# Designing a minibinder against TcpC

The binder covers a mostly helical surface of TcpC, a conjugative transposon protein from Bacillota. A leucine and two neighbouring tyrosines give this surface a hydrophobic patch, bordered by lysines, glutamates and threonines, and a nearby loop offers a serine and an asparagine.

Target sequence: MQNPTLAPAVEKSDYEPKTPETDASVDADTVNDATAFLETFFKLYPTATEKELAYYVSGNVLEPIGRDYLYSELVNPVFTKDGDNVKVKVAVKFLDNQTKATQVSQYELVLHKDSNWKIVG

The starting design is a 71-residue minibinder that meets TcpC through its N-terminal loop, helix 1 and helix 3.

Starting sequence: QYNFRNLSALISYLIFLVLRYIDRGEPGSPEAQQLARELRRAIEEMKRKGEGDAAQIRDFEEHHRELERQL

All structures and shifts in binding described here are computed, and none has been measured. Each step alters the parent, meaning the best design so far, and is compared with it. Changes are always in the binder, and residues of TcpC are marked as the target's.

1. Evaluate F4I/R24K/A55F: better binder, worse binder, or equivalent? Prediction: a worse binder. In helix 1, Arg24 hydrogen-bonds to the backbone of target Thr47 and forms a salt bridge with target Glu52. Lysine keeps the charge but holds neither contact, perhaps because it lacks arginine's reach and branched head. Loop position 4 and helix 3 position 55 only graze the target before and after, so Arg24 is the likeliest loss. The starting design remains the parent.

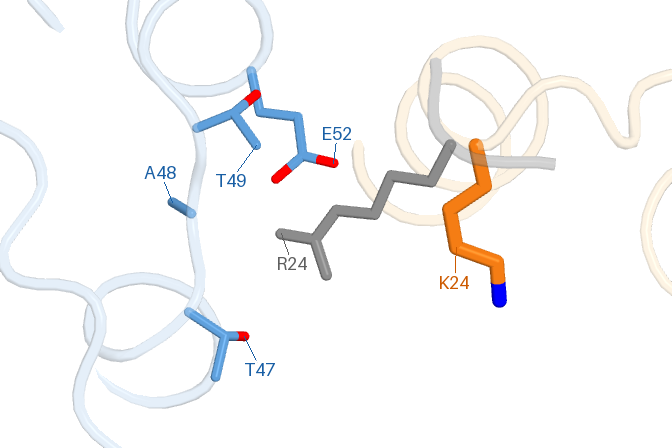
R24K beside target Thr47 and Glu52, with the old side chain in gray, the new one in orange and target residues in blue. Throughout, dashed lines are the polar contacts of just the one model drawn; the text goes by what most predictions agree on, which may be fewer bonds.

2. Can R20H/Q56Y be regarded as beneficial for engaging the target? Prediction: no, it is strongly detrimental. In the parent, Arg20 of helix 1 hydrogen-bonds to target Thr47 and lies against target Glu52, while Gln56 of helix 3 hydrogen-bonds to target Asn116. Rings may be poor substitutes for these flexible polar side chains, but the variant cannot be placed reliably, so its contacts are unknown. Neither change is kept.

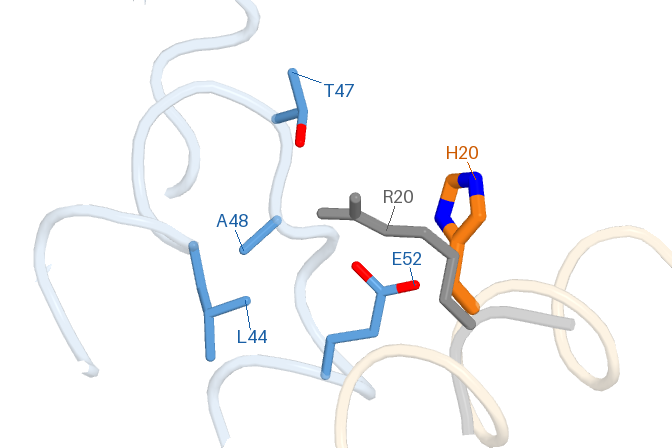
R20H with target Leu44, Thr47, Ala48 and Glu52.

3. Does S12L/L19M improve or worsen binding to the target? Prediction: it improves binding. Both positions lie in helix 1. Leu12 keeps serine's contacts with target Tyr56, including a backbone hydrogen bond, and also reaches target Tyr55. Met19 rests on target Tyr55 as leucine did, and extends to target Glu52. New hydrogen bonds join the Phe16 backbone to target Tyr56 and Asp59 to target Tyr55. Fuller coverage of the tyrosines plausibly explains the gain, and both changes enter the parent.

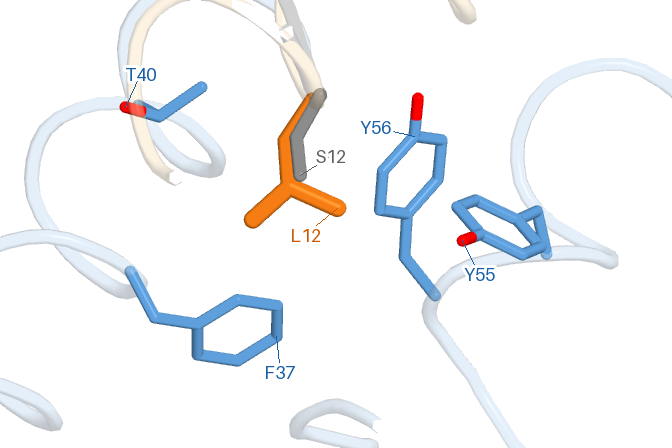
S12L with target Phe37, Thr40, Tyr55 and Tyr56.

4. Evaluate M19Y/D23H: better, worse, or equivalent? Prediction: a worse binder. Tyr19 still touches target Tyr55 but loses methionine's contact with target Glu52. One turn along helix 1, Asp23 had a hydrogen bond to target Thr49 and contacts with target Lys51 and Glu52; His23 instead hydrogen-bonds to target Tyr55. Two rings converging on one tyrosine may leave the adjoining surface poorly covered. The parent stands.

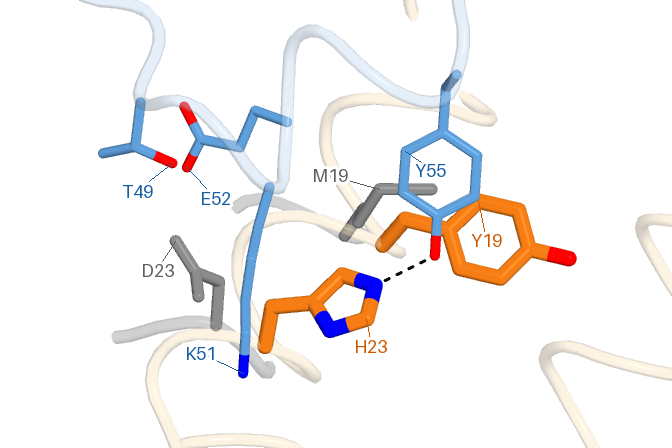
M19Y/D23H with target Thr49, Lys51, Glu52 and Tyr55.

5. Can F4Y/L12E/A55S be considered beneficial? Prediction: no, it is very harmful to binding. Glu12 stays on target Tyr56 but gives up leucine's contact with target Tyr55, and the hydrogen bonds gained in step 3 disappear. Burying a carboxylate beside aromatic rings is probably costly. Tyr4 also loses the loop position's faint contacts, while Ser55 skims target Ser115 as alanine did. All three changes are dropped.

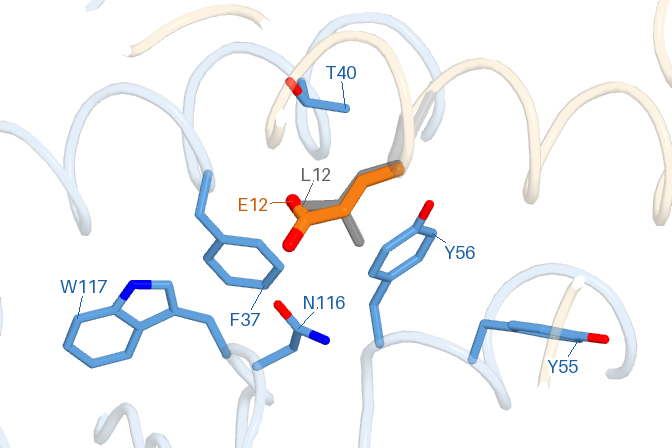
L12E among target Phe37, Tyr55, Tyr56 and Trp117.

6. Can you tell whether N3H/D23H improves or worsens binding? Prediction: it improves binding greatly. Asp23 held a negative charge close to target Glu52. The largely neutral His23 lies against target Lys51, and relief of that repulsion may outweigh the lost hydrogen bond to target Thr49. In the loop, His3 keeps asparagine's backbone hydrogen bond to target Lys43. Elsewhere, Tyr13, Met19 and Ala55 gain contacts with target Lys43, Tyr56 and Ser115, respectively. Neither change is isolated, although the contrast with step 4 suggests that Tyr19 was the difficulty there. Both are carried forward.

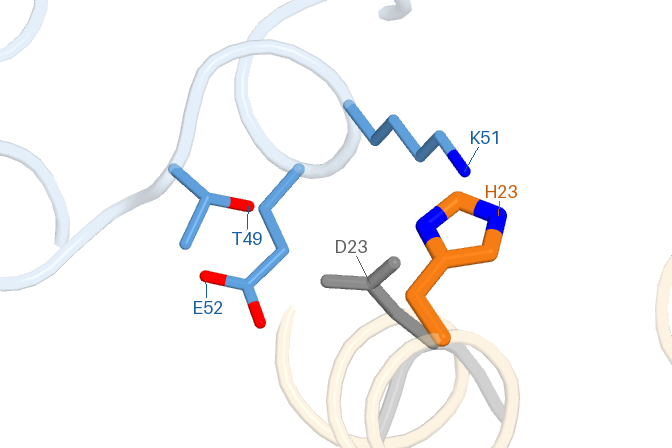
D23H with target Thr49, Lys51 and Glu52.

7. Evaluate F16T/Q56T: is the binder better, worse, or equivalent? Prediction: much worse. From the middle of helix 1, Phe16 spans target Leu44, Ala48, Glu52 and Tyr56. Threonine hydrogen-bonds to that tyrosine but no longer lies against it or the alanine, probably leaving the patch underfilled. Thr56 also trades glutamine's hold on target Asn116 for a hydrogen bond to the backbone of target Ser115. The parent is unchanged.

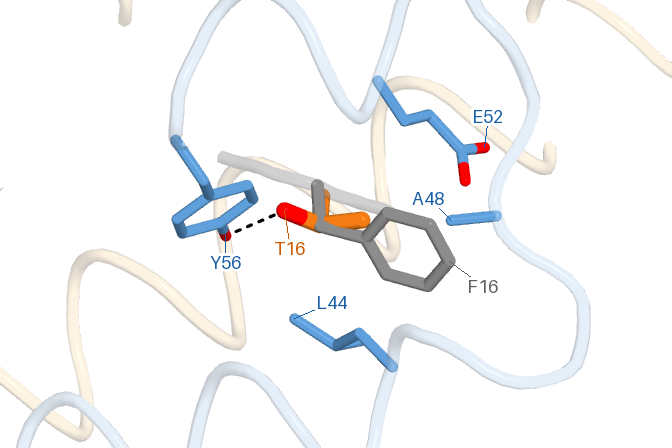
F16T with target Leu44, Ala48, Glu52 and Tyr56.

8. Is R5F/F16S/Q56S beneficial for engaging TcpC? Prediction: no, it is highly detrimental. In the loop, Phe5 touches target Ala36 and Glu39 but cannot replace arginine's salt bridge to the latter. Ser16 loses contact with target Ala48 and Glu52, and Ser56 switches from target Asn116 to the backbone of target Ser115. The Arg24 salt bridge goes too. With so many losses, no single change can be blamed, and none is kept.

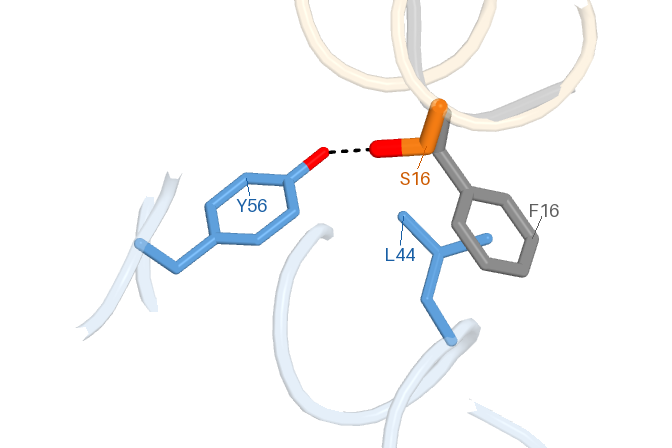
F16S with target Leu44 and Tyr56, the old binder superimposed on the new pose.

9. Does L10R/Y21Q/H63V improve or worsen binding? Prediction: it improves binding. Helix 1 positions 10 and 21 make no lasting contact with the target before or after. In helix 3, Val63 rests on target Tyr55 as histidine did. A compact nonpolar side chain is a reasonable partner for that ring, but the contacts do not explain the gain. All three changes join the parent.

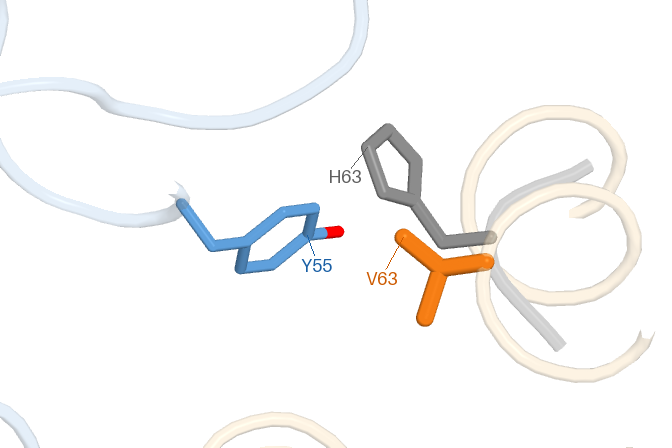
H63V beside target Tyr55.

10. Evaluate L12A/V63A: better binder, worse binder, or equivalent? Prediction: roughly equivalent. Ala12 loses leucine's packing against target Tyr55 and Tyr56 but keeps the backbone hydrogen bond, and Ala63 still reaches target Tyr55. New backbone hydrogen bonds, from Ala9 to target Thr40 and from Gln56 to target Asn116, may compensate. Bulk seems dispensable at these two positions, but the parent retains Leu12 and Val63.

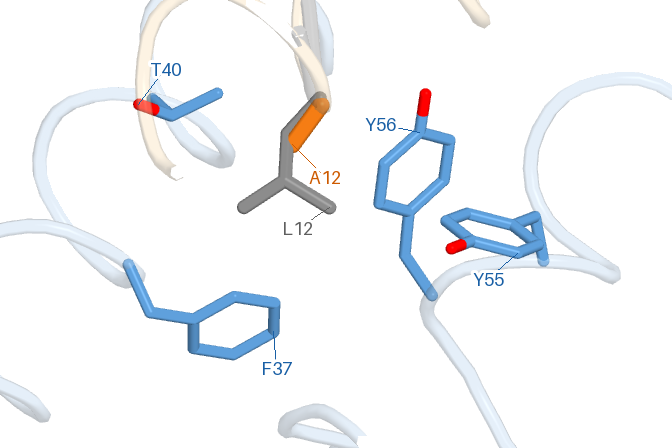
L12A with target Phe37, Thr40, Tyr55 and Tyr56.

11. Can F4Q/Q56N be regarded as beneficial? Prediction: no, it weakens binding sharply. In this parent Phe4 leans on target Lys43, which Gln4 only brushes. Asn56 still hydrogen-bonds to target Asn116 but, one carbon shorter, no longer fits against it. Tyr13 and Ala55 lose their contacts with target Lys43 and Ser115. Arg20 gains a hydrogen bond and a salt bridge, apparently too little to offset the looser packing. The parent stays.

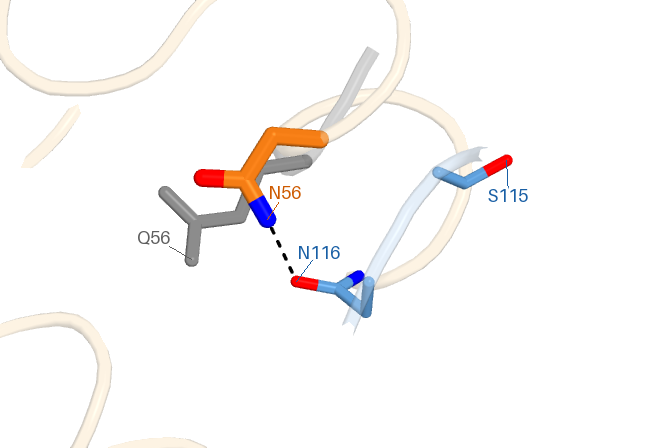
Q56N with target Ser115 and Asn116.

12. Can you tell whether F16N/A55Q improves or worsens binding? Prediction: it worsens binding greatly. Asn16 touches target Leu44 and Tyr56 but loses target Ala48 and Glu52, again suggesting that a small polar group cannot stand in for the ring. Gln55 sits more loosely on target Ser115 than alanine did, and Tyr2 lets go of target Tyr71. Both changes are discarded.

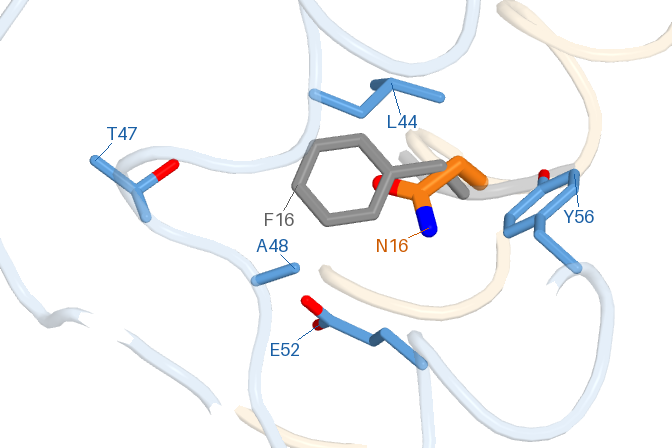
F16N with target Leu44, Ala48, Glu52 and Tyr56.

13. Evaluate I15Y/R20N/D59T: better, worse, or equivalent? Prediction: a much worse binder. In the parent's helix 1, Ile15 contacts target Tyr55 and Arg20 contacts target Glu52. From helix 3, Asp59 bridges target Tyr55 and Asn116 with hydrogen bonds. Crowding at the tyrosine or loss of that bridge could be responsible, but the modelled complex is too uncertain to tell. The parent is retained.

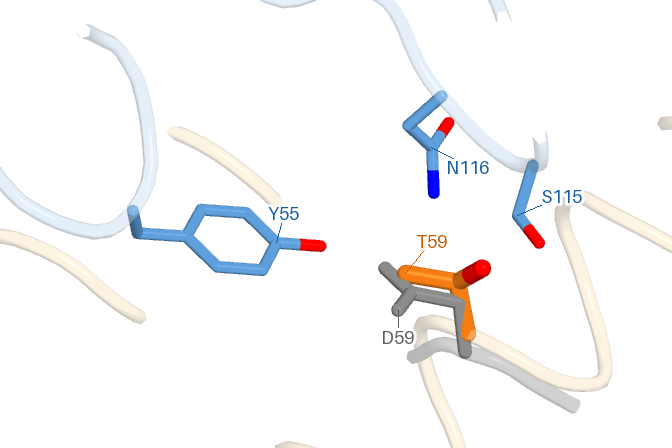
D59T with target Tyr55, Ser115 and Asn116, the variant superimposed on the parent's pose.

14. Does F4L/M19D benefit engagement of the target? Prediction: no, it is strongly detrimental. Asp19 touches and hydrogen-bonds to target Tyr55 but abandons methionine's contacts with target Glu52 and Tyr56. Its charge is probably unwelcome near that glutamate. The loop loosens as well, with Tyr2, His3 and the new Leu4 all losing their hold on target Lys43, so either change may contribute. Neither goes forward.

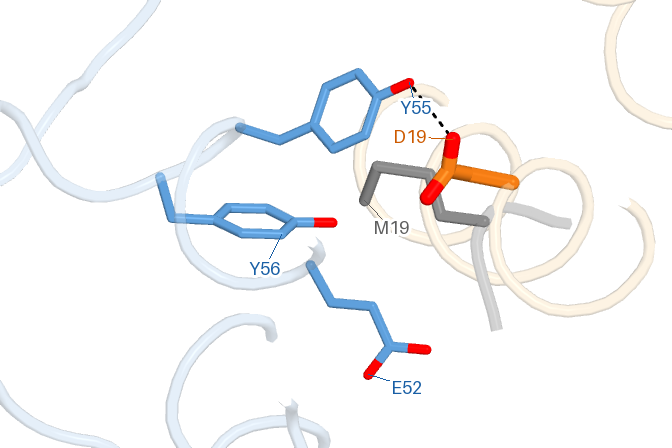
M19D with target Glu52, Tyr55 and Tyr56.

15. Does F16L/V63M improve or worsen binding? Prediction: it worsens binding by a wide margin. Leu16 preserves phenylalanine's contacts except the one with target Ala48, and Met63 lies on target Tyr55 as valine did. So small a difference hardly accounts for the outcome. The patch may need a broad, flat ring, or methionine may be awkward at position 63. The parent stands.

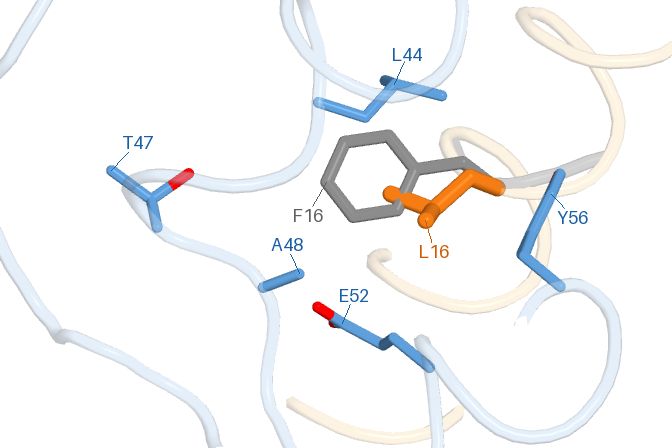
F16L with target Leu44, Ala48, Glu52 and Tyr56.

16. Evaluate L12E/Y13L: better binder, worse binder, or equivalent? Prediction: much worse. In the parent, Leu12 covers target Tyr55 and Tyr56, while its helix neighbour Tyr13 spreads over target Thr40, Lys43 and Leu44. The variant has no dependable placement. The outcome fits the penalty on a buried charge inferred in step 5, though removing the Tyr13 ring may add to it. Both changes are dropped.

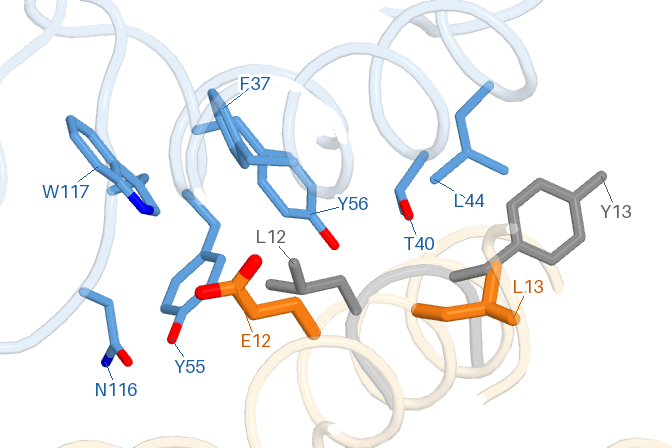
L12E/Y13L with target Thr40, Leu44, Tyr55 and Tyr56.

17. Can N6Y/M19K be considered beneficial? Prediction: no, it is very damaging to binding. Asn6 in the loop only grazes target Ala36, whereas Met19 fits against target Glu52, Tyr55 and Tyr56. Lysine could in principle pair with the glutamate, but it would also bring a charge against the rings. That cost is conjecture, since the variant's position on TcpC is unresolved. The parent is unchanged.

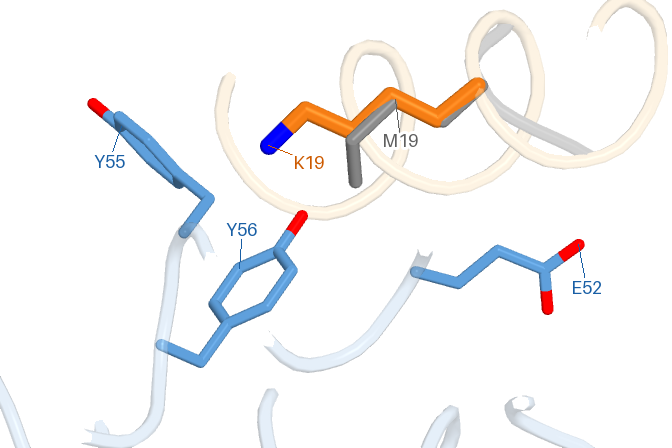
M19K with target Glu52, Tyr55 and Tyr56, the variant overlaid on the parent's pose.

18. Can you tell whether M19K/R24Q/A55H improves or worsens binding? Prediction: it worsens binding greatly. Lysine again replaces the nonpolar Met19, glutamine cannot reproduce the Arg24 salt bridge to target Glu52, and histidine adds bulk where Ala55 meets target Ser115. Any of these could hurt, and there is no trustworthy bound structure to distinguish them. None is kept.

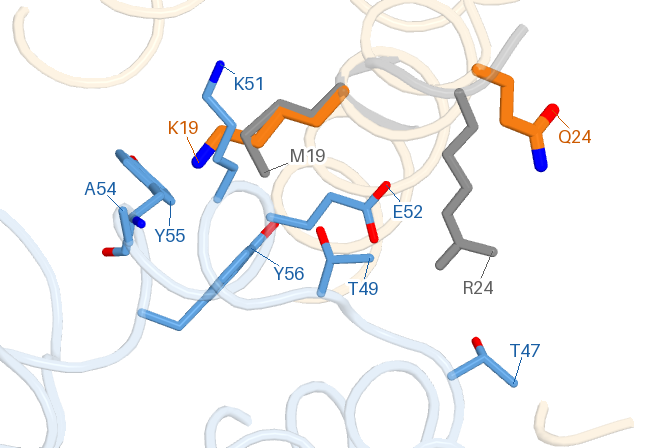
M19K/R24Q with target Thr47, Glu52, Tyr55 and Tyr56, the variant overlaid on the parent's pose.

The best design is the parent formed in step 9. It carries N3H/L10R/S12L/L19M/Y21Q/D23H/H63V, collected in steps 3, 6 and 9. It is predicted to bind far better than the starting design, and its interface is modelled with confidence.

Final sequence: QYHFRNLSARILYLIFLVMRQIHRGEPGSPEAQQLARELRRAIEEMKRKGEGDAAQIRDFEEVHRELERQL

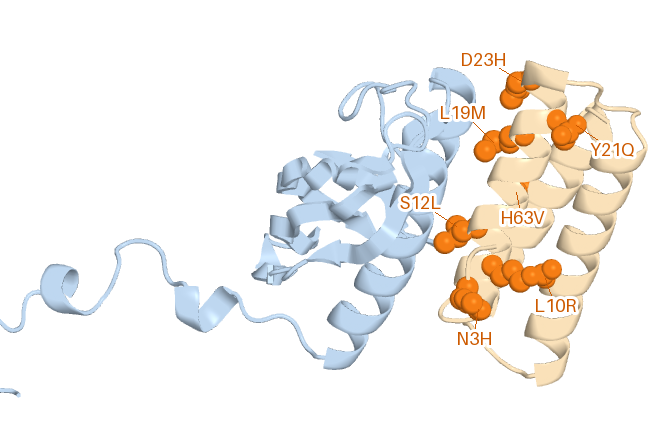
The whole final complex, with TcpC in pale blue, the binder in pale orange and the side chains that differ from the start as orange spheres.

What does TcpC want from a binder? Because changes always came in groups, preferences at single positions are inferences. The predictions favor a hydrophobic face on helix 1 over target Leu44, Tyr55 and Tyr56, with phenylalanine at 16 and flexible, uncharged methionine at 19, supported by Tyr13 and Ile15. Positions 12 and 63 suit modest nonpolar side chains, and alanine at both does about as well as leucine and valine.

Around this core, the predictions favor Arg5 and Arg24 opposite target Glu39 and Glu52, Arg20 alongside, and histidine over aspartate at 23 when Met19 is present. They also favor keeping Phe4 against target Lys43, a small residue at 55, the full length of Gln56 on target Asn116, and Asp59 bridging target Tyr55 and Asn116. They argue against smaller side chains at 16 or 56, glutamate at 12, and tyrosine or either charge at 19.